Side-chain recognition between a minibinder and the toxin RelE

The target was the addiction module toxin RelE from Pseudomonadota, the toxic partner of a bacterial toxin-antitoxin pair. Its site consisted mainly of helical surface, with adjoining strand and loop residues, and mixed nonpolar side chains with charged ones.

Target sequence: MESIRIYKLKWFKRWASKEGLSDSLLKLAIAEMQQGLVDADLGANVYKKRVPLLGQGKSRSLRTLIAFQVDNKAFFIYGFSKSTRSNVSVKELKSLKLLAKELLNYSEEKLKKAIDSGSIEEVR

Starting minibinder, 67 residues: DPLAPLDKDKDLKSLIRAAKRVYRRLYRMPGLDPDDPQYVGAKMFLKVLFGMDDDDLEPIAFEDDDE

Here is the predicted structure of the unmutated complex.
């Protein structure tokens, strides 16, 4: 029950690369979430998780929004820094919750198609 | 829900196509309300699924609905 499949949506992949947020840090964040360590439960299996960046001190940390179920799947769908915005809007969050519901209900076949199209990337 | 026609056998390709259709309709409407929930929702879906910034969304407004 330790092996969880971790994914990044296309925008998040590009944003994480630009911010220097490595896949290793993403895996660590999910390992913490598997133990119940989240920064906020936003409802509908959407969670906020802070990920501190090395090399810039502890004051530089990123907020990630994750569609997540323990022992199942985690999808990194959005992210931002505190310097860019304080939070997502209620309307934006409603959209992300609908997407999270779709992603968490995907079959393996649908996931393979999404990976093949480049909309989603698996974190390994 | 801007993607209400989706069902349990959907994939992201169908989700993206539906979001593009909603975005184009609302973008082209006279008197666009930038806070309209369907518009905000469609923009967010396209952003997260296509990796787009706001500057990248304008070309989608002028694409064919079949794309």
């Amino acid at each position: 029950m330790e092996s969880i499949r971790i994914y990044k949506l296309k925008w998040f992949k590009r944003w994480a690369s630009k911010e220097g947020l490595s896949d290793s840090l993403l895996k660590l964040a999910i390992a913490e979430m598997q133990q119940g360590l989240v920064d906020a439960d936003l409802g509908a299996n959407v969670y906020k998780k802070r990920v501190p960046l090395l090399g810039q001190g502890k004051s530089r940390s990123l907020r990630t929004l994750i569609a997540f179920q323990v022992d199942n799947k985690a999808f990194f769908i959005y992210g931002f820094s505190k310097s860019t915005r304080s939070n997502v809007s209620v309307k934006e969050l409603k959209s992300l919750k609908l997407l999270a519901k779709e992603l968490l209900n995907y079959s393996e076949e649908k996931l393979k198609k999404a990976i093949d199209s480049g909309s989603i990337e698996e974190v390994r | 829900d801007p993607l209400a026609p989706l069902d349990k056998d959907k994939d992201l390709k169908s989700l993206i196509r539906a979001a593009k259709r909603v975005y184009r309709r609302l973008y082209r409407m006279p008197g666009l309300d930038p806070d309209d929930p369907q518009y905000v929702g469609a923009k967010m879906f396209l952003k997260v699924l296509f990796g787009m910034d706001d500057d990248d969304l304008e070309p989608i407004a002028f694409e064919d609905d079949d794309e």

At the start, the binder's second helix ran from target Lys91 and Glu92 past Leu96 and Leu99 to Leu9 and Trp11, while its first helix began near target Tyr106. Each variant was made from the best design so far, called the baseline, and compared with it. All structures and effects on binding were computed, and none was measured.

Phe45Lys replaced a ring on the binder's second helix that lay against target Ser95 and Leu99. With this substitution, the complex was predicted to be less stable. The variant could not be placed reliably, but a charged amine was probably a poor replacement for an aromatic face beside leucine.

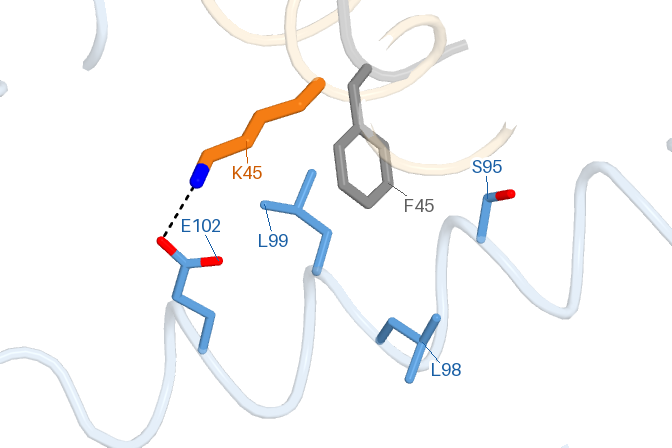
Phe45Lys near target Ser95, Leu98, Leu99 and Glu102, with the old side chain gray, the new one orange and target residues blue. In every panel, a dashed line is a polar contact in that particular model; only those that persist from model to model count as bonds in the text.

Met44His changed the neighboring binder residue, which packed against target Glu92, Ser95 and Leu96. It was predicted to make a far poorer binder than the baseline. No dependable arrangement emerged, and the rigid, polar imidazole may have been unable to follow a surface that suited flexible methionine.

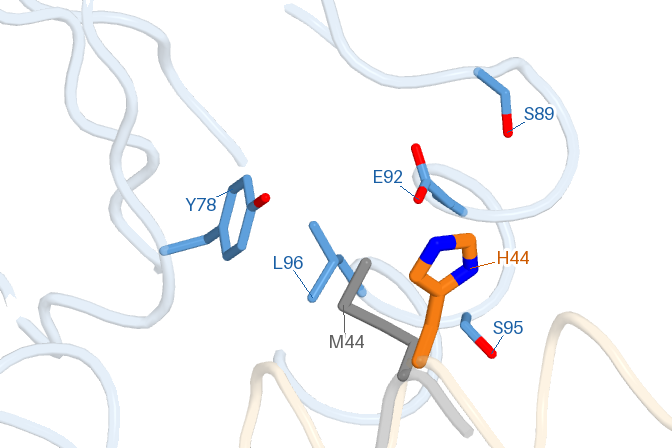
Met44His laid onto the earlier design's pose, with target Tyr78, Glu92, Ser95 and Leu96.

Leu15Phe enlarged a residue of the binder's first helix that only grazed target Leu99. Predicted binding was diminished. The ring's position was uncertain, and so slight an original contact did not explain the loss.

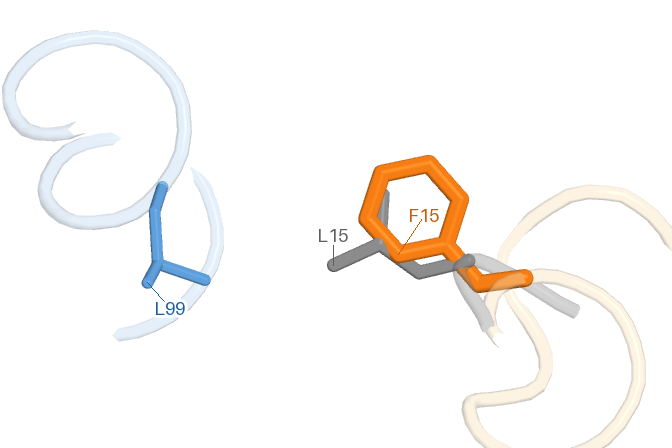
Leu15Phe beside target Leu99.

Gly51Ala added a methyl group in the loop after the binder's second helix, where the backbone hydrogen-bonded to target Arg14. Computed binding afterward was weaker. The bound geometry was unresolved, though the loop may have depended on glycine's small size or unusual backbone freedom.

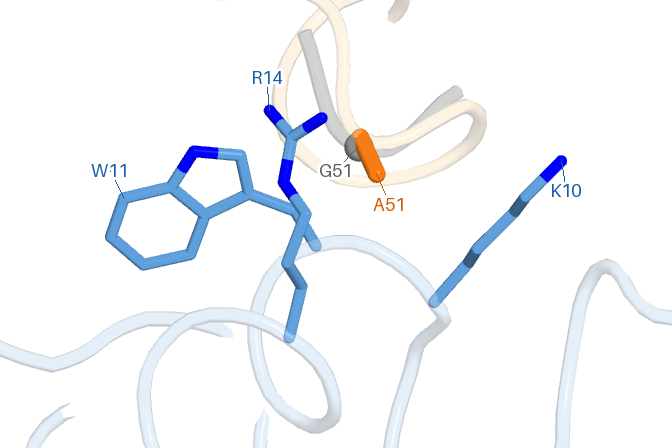
Gly51Ala with target Lys10, Trp11 and Arg14.

Asp11Glu lengthened an acidic binder loop residue that brushed target Tyr106, Lys110 and Lys113. The resulting complex was expected to be less stable. Its contacts could not be assigned, but since the charge was retained, a local preference for the shorter side chain was plausible.

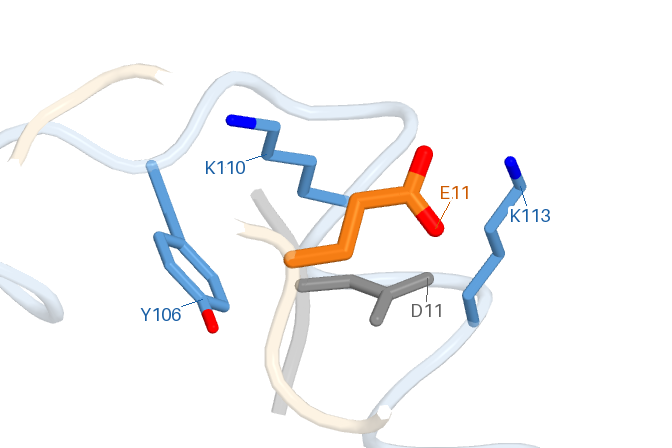
Asp11Glu laid onto the earlier design's pose, with target Tyr106, Lys110 and Lys113.

Phe50Leu removed a ring at the end of the binder's second helix that made only glancing contact with target Lys10 and Arg14. The variant was predicted to be a far better binder and became the baseline. Leucine itself merely grazed target Lys10. Elsewhere, binder Asp9 gained a salt bridge to target Lys110, Val48 packed against target Ile77, and Asp53 hydrogen-bonded to target Trp11, while binder Leu12 and Lys47 lost their packing against target Ile120 and Trp11, respectively. The benefit seemed indirect, as though shedding bulk let the binder settle differently.

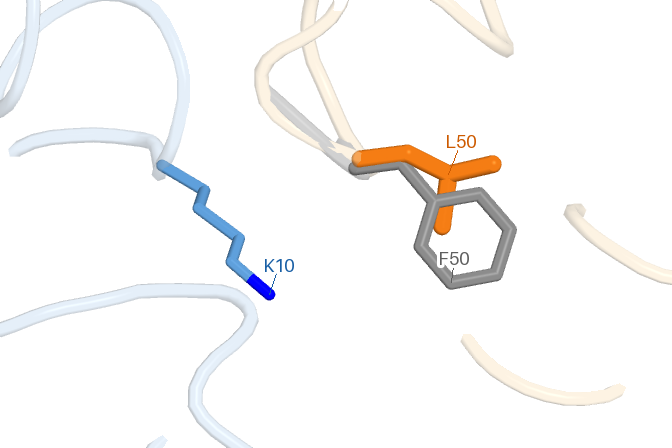
Phe50Leu beside target Lys10.

Leu49Asp put an acid on the binder's second helix where leucine had rested against target Leu9 and Leu99. Modelled binding was greatly diminished. No trustworthy structure resulted, but stripping water from a carboxylate between nonpolar side chains was likely to be costly.

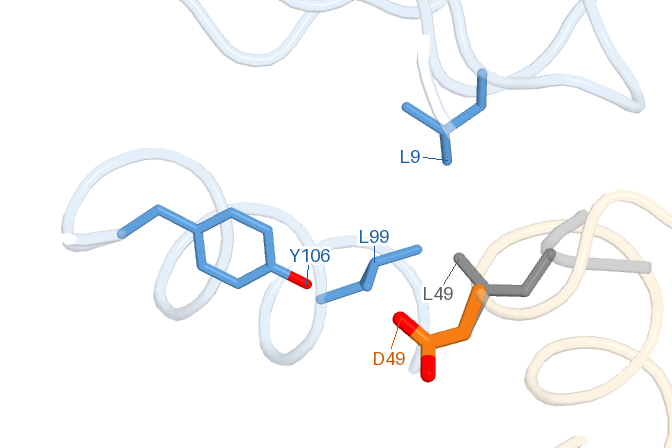
Leu49Asp with target Leu9, Leu99 and Tyr106.

Leu49Val kept a hydrocarbon at the same binder position, facing target Leu9 and Leu99, but shortened it. Predicted binding was much weaker. The variant's placement was again uncertain. Nonpolar character alone appeared insufficient, perhaps because valine lacked leucine's reach and was less suited to a helix.

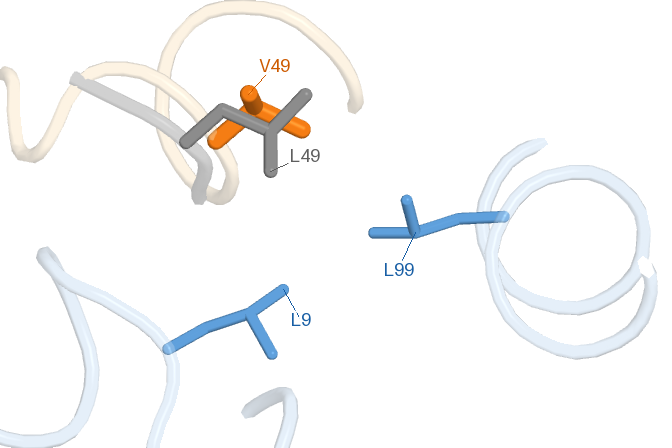
Leu49Val with target Leu9 and Leu99.

Met44Thr put a short, branched residue in place of the binder methionine that spanned target Glu92, Ser95 and Leu96. The complex was computed to be less stable. Threonine retained Ser95 and Leu96 but lost Glu92, and binder Val40 and Val48 lost their packing against target Glu92 and Ile77, respectively. Together with the histidine result, this suggested a need for a long, pliable, nonpolar chain.

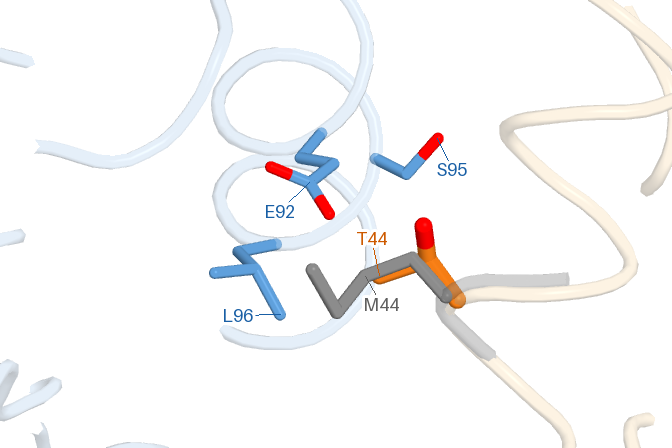
Met44Thr with target Glu92, Ser95 and Leu96.

Leu12Glu introduced a charge into the binder's first helix, where leucine packed against target Leu103, Tyr106 and Ala114 and made a backbone hydrogen bond to Tyr106. A far poorer binder was predicted. Glutamate touched target Ala114 and Ser119 and hydrogen-bonded to Ser117 and Ser119, but left Leu103 and Tyr106. Binder Phe45 gained contact with target Leu98, whereas binder Asp9 lost its salt bridge and binder Lys10 its backbone bond to Tyr106. The new polar contacts apparently could not repay the lost packing and loop attachment.

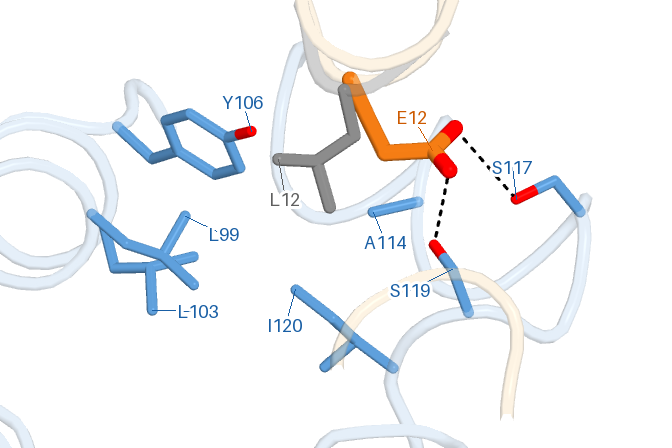
Leu12Glu with target Leu103, Tyr106, Ala114, Ser117 and Ser119.

Val48Tyr enlarged a residue of the binder's second helix that nestled among target Leu9, Ile77 and Leu96 and shared a main-chain hydrogen bond with Trp11. It sharply diminished predicted binding. The complex could not be modelled with confidence, but the phenol ring was probably too large for the space that valine filled.

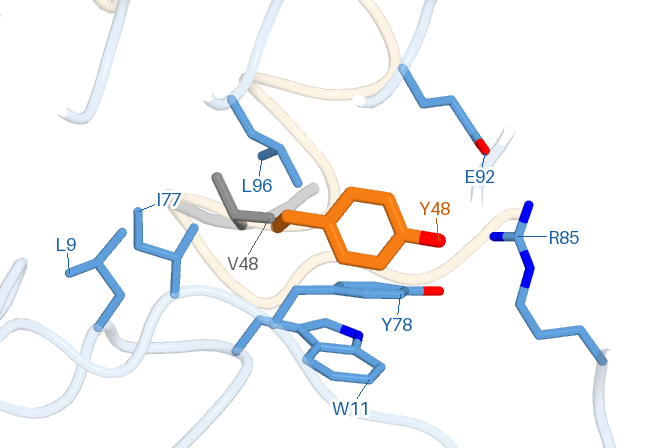
Val48Tyr laid onto the earlier design's pose, with target Leu9, Trp11, Ile77, Tyr78 and Leu96.

Gly51Ile placed a branched side chain at the binder loop position whose backbone bonded to target Arg14. Binding afterward was expected to be much weaker. Although no reliable contacts were available, the heavier penalty than with alanine suggested a turn with little room for a side chain.

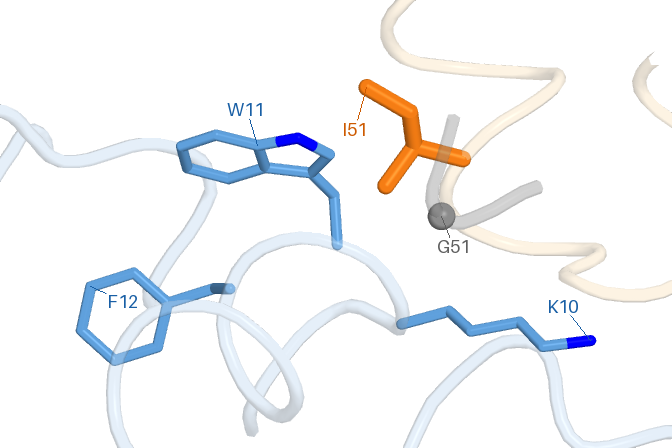
Gly51Ile laid onto the earlier design's pose, with target Lys10, Trp11 and Phe12.

Leu49Ser exchanged the binder leucine lying against target Leu9 and Leu99 for a small polar residue. The predicted complex was far less stable. Its geometry remained in doubt, but aspartate, valine and serine together implied that this position needed both leucine's length and its nonpolar surface.

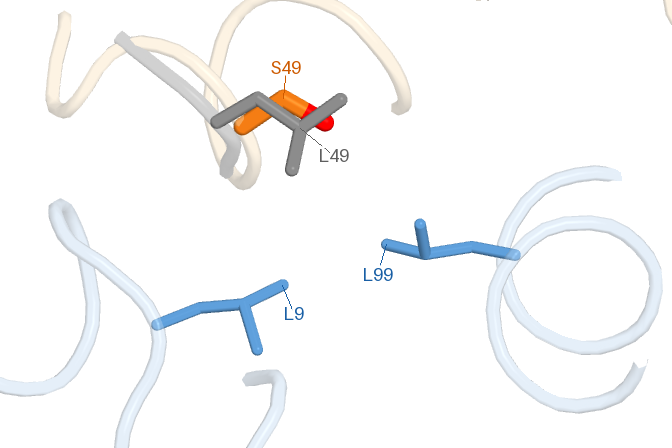
Leu49Ser with target Leu9 and Leu99.

Gly41Leu added a side chain where the backbone of the binder's second helix hydrogen-bonded to target Ser95. The variant was predicted to bind about as well as the baseline and was not carried forward. Leucine packed against target Ser95 and Leu98, and the hydrogen bond was no longer seen, so the exchange may have been roughly even.

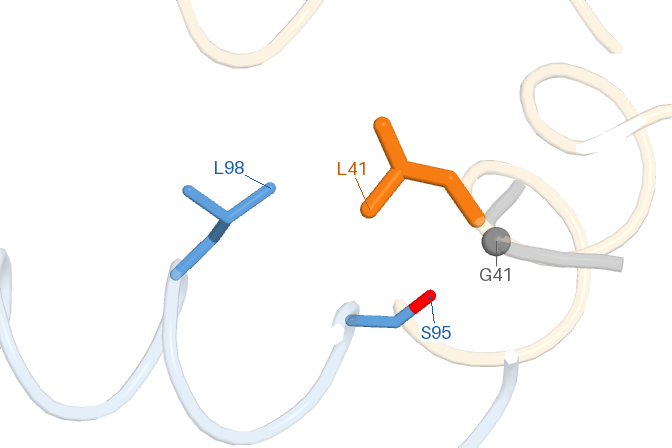
Gly41Leu with target Ser95 and Leu98.

Pro37Glu altered an early residue of the binder's second helix that scarcely reached target Lys91. Predicted binding was enhanced, and the substitution joined Phe50Leu in the baseline. Glutamate lay against target Lys91 and Lys94 and formed a salt bridge with the latter. The gain probably came from offering a complementary charge to a basic patch that proline had left largely unused.

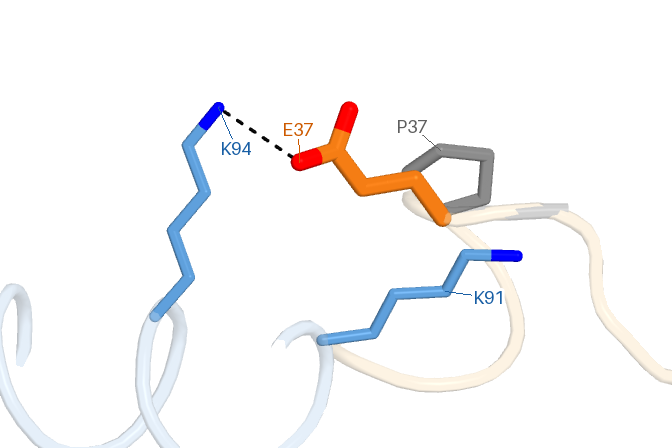
Pro37Glu with target Lys91 and Lys94.

Phe45Trp enlarged the binder ring that, in this baseline, rested on target Leu99. Computed binding was stronger, and this substitution was also kept. Tryptophan covered target Ser95, Leu98 and Leu99 and hydrogen-bonded to the Ser95 backbone, although binder Leu12 lost contact with target Leu103. Unlike lysine, the indole supplied a hydrogen-bond donor on a broad aromatic face, which likely suited this stretch of target helix.

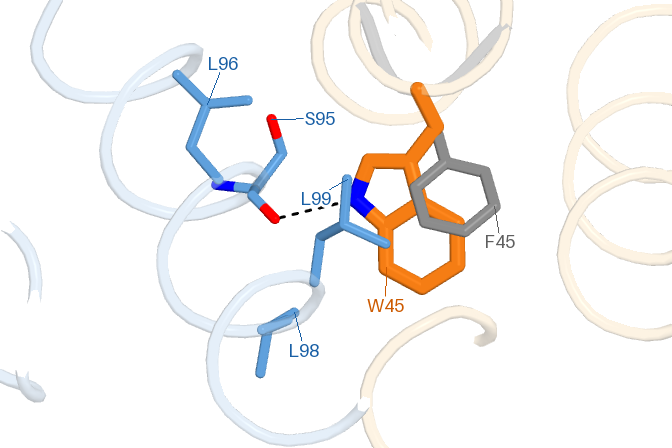
Phe45Trp with target Ser95, Leu96, Leu98 and Leu99.

Asp56Glu lengthened a residue in the binder's third helix that had no persistent contact with the target. The complex was predicted to be about as stable as before, and the baseline stood. Glutamate formed a salt bridge with target Arg14, but the cost of ordering and partly dehydrating these flexible side chains may have offset it.

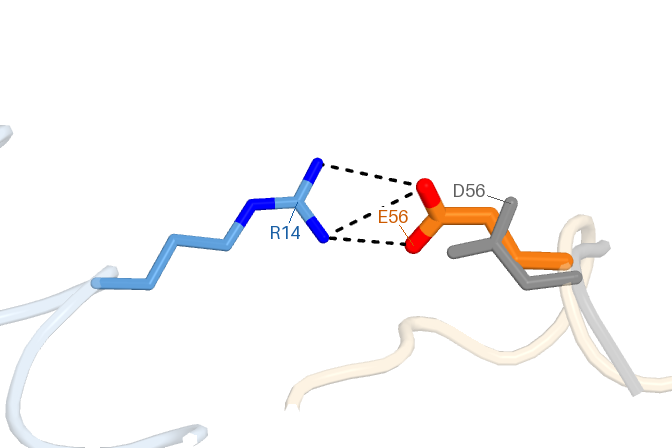
Asp56Glu beside target Arg14.

Asp7Lys reversed the charge of a binder loop residue with no steady partner on the target. It was expected to leave binding essentially unchanged and was not retained. Lysine found no lasting contact either, consistent with a position outside the interface.

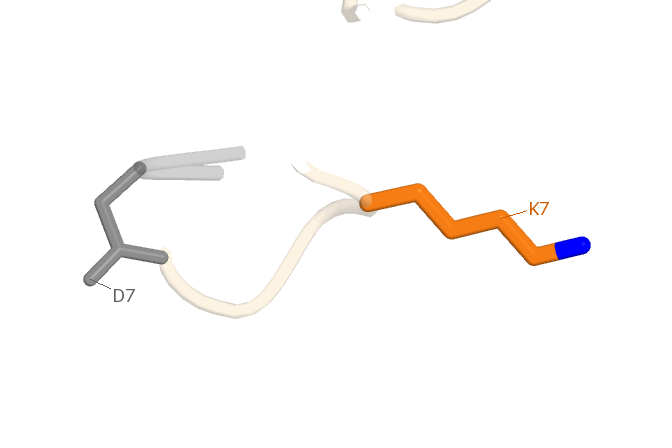
Asp7Lys with the old binder laid onto the new pose and no target residue close enough to draw.

Asp9Ala removed the binder loop carboxylate that paired with target Lys110. Predicted binding was greatly diminished. Alanine only brushed target Glu102, and binder Lys10 lost its backbone hydrogen bond to target Tyr106. Binder Leu3 came to lie against target Ser95 and Leu98, and Leu12 regained target Leu103. These shifts suggested that aspartate had helped position the binder's amino-terminal segment as well as supplying a charge.

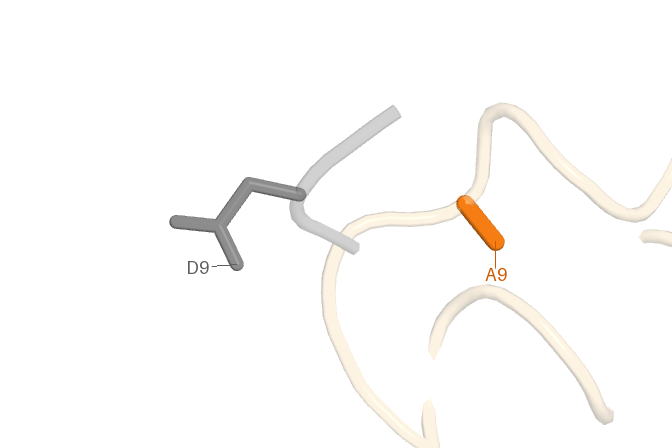
Asp9Ala with the old binder laid onto the new pose and no target residue near enough to show.

The best design overall carried Pro37Glu, Phe45Trp and Phe50Leu. It was predicted to bind far better than the starting design, and its interface was modelled with confidence.

Final sequence: DPLAPLDKDKDLKSLIRAAKRVYRRLYRMPGLDPDDEQYVGAKMWLKVLLGMDDDDLEPIAFEDDDE

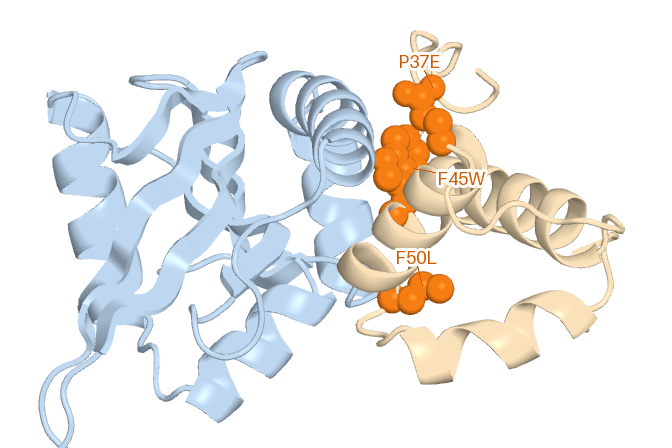
The whole final complex, with the target pale blue, the binder pale orange and the side chains from Pro37Glu, Phe45Trp and Phe50Leu as orange spheres.

For this face of RelE, the predictions favored a closely fitted nonpolar core on the binder's second helix: flexible Met44 against target Tyr78, Glu92 and Leu96, broad Trp45 over target Ser95, Leu98 and Leu99, compact Val48 among target Leu9, Ile77 and Leu96, and Leu49 reaching target Leu9 and Leu99. On the first helix, binder Leu12 provided further nonpolar packing at target Tyr106 and Ala114. Around these, the predictions favored acids at binder positions 9 and 37, paired with target Lys110 and Lys94, together with glycine at 51, aspartate over glutamate at 11, and leucine over phenylalanine at 15 and 50.

The changes they disfavored were charges or small polar groups at the nonpolar contacts, shorter side chains at binder positions 44 and 49, added bulk at 48 and 51, and loss of the acid at 9. Binder positions 7, 41 and 56 tolerated the substitutions tried, and the last two showed that a new contact did not by itself improve predicted binding.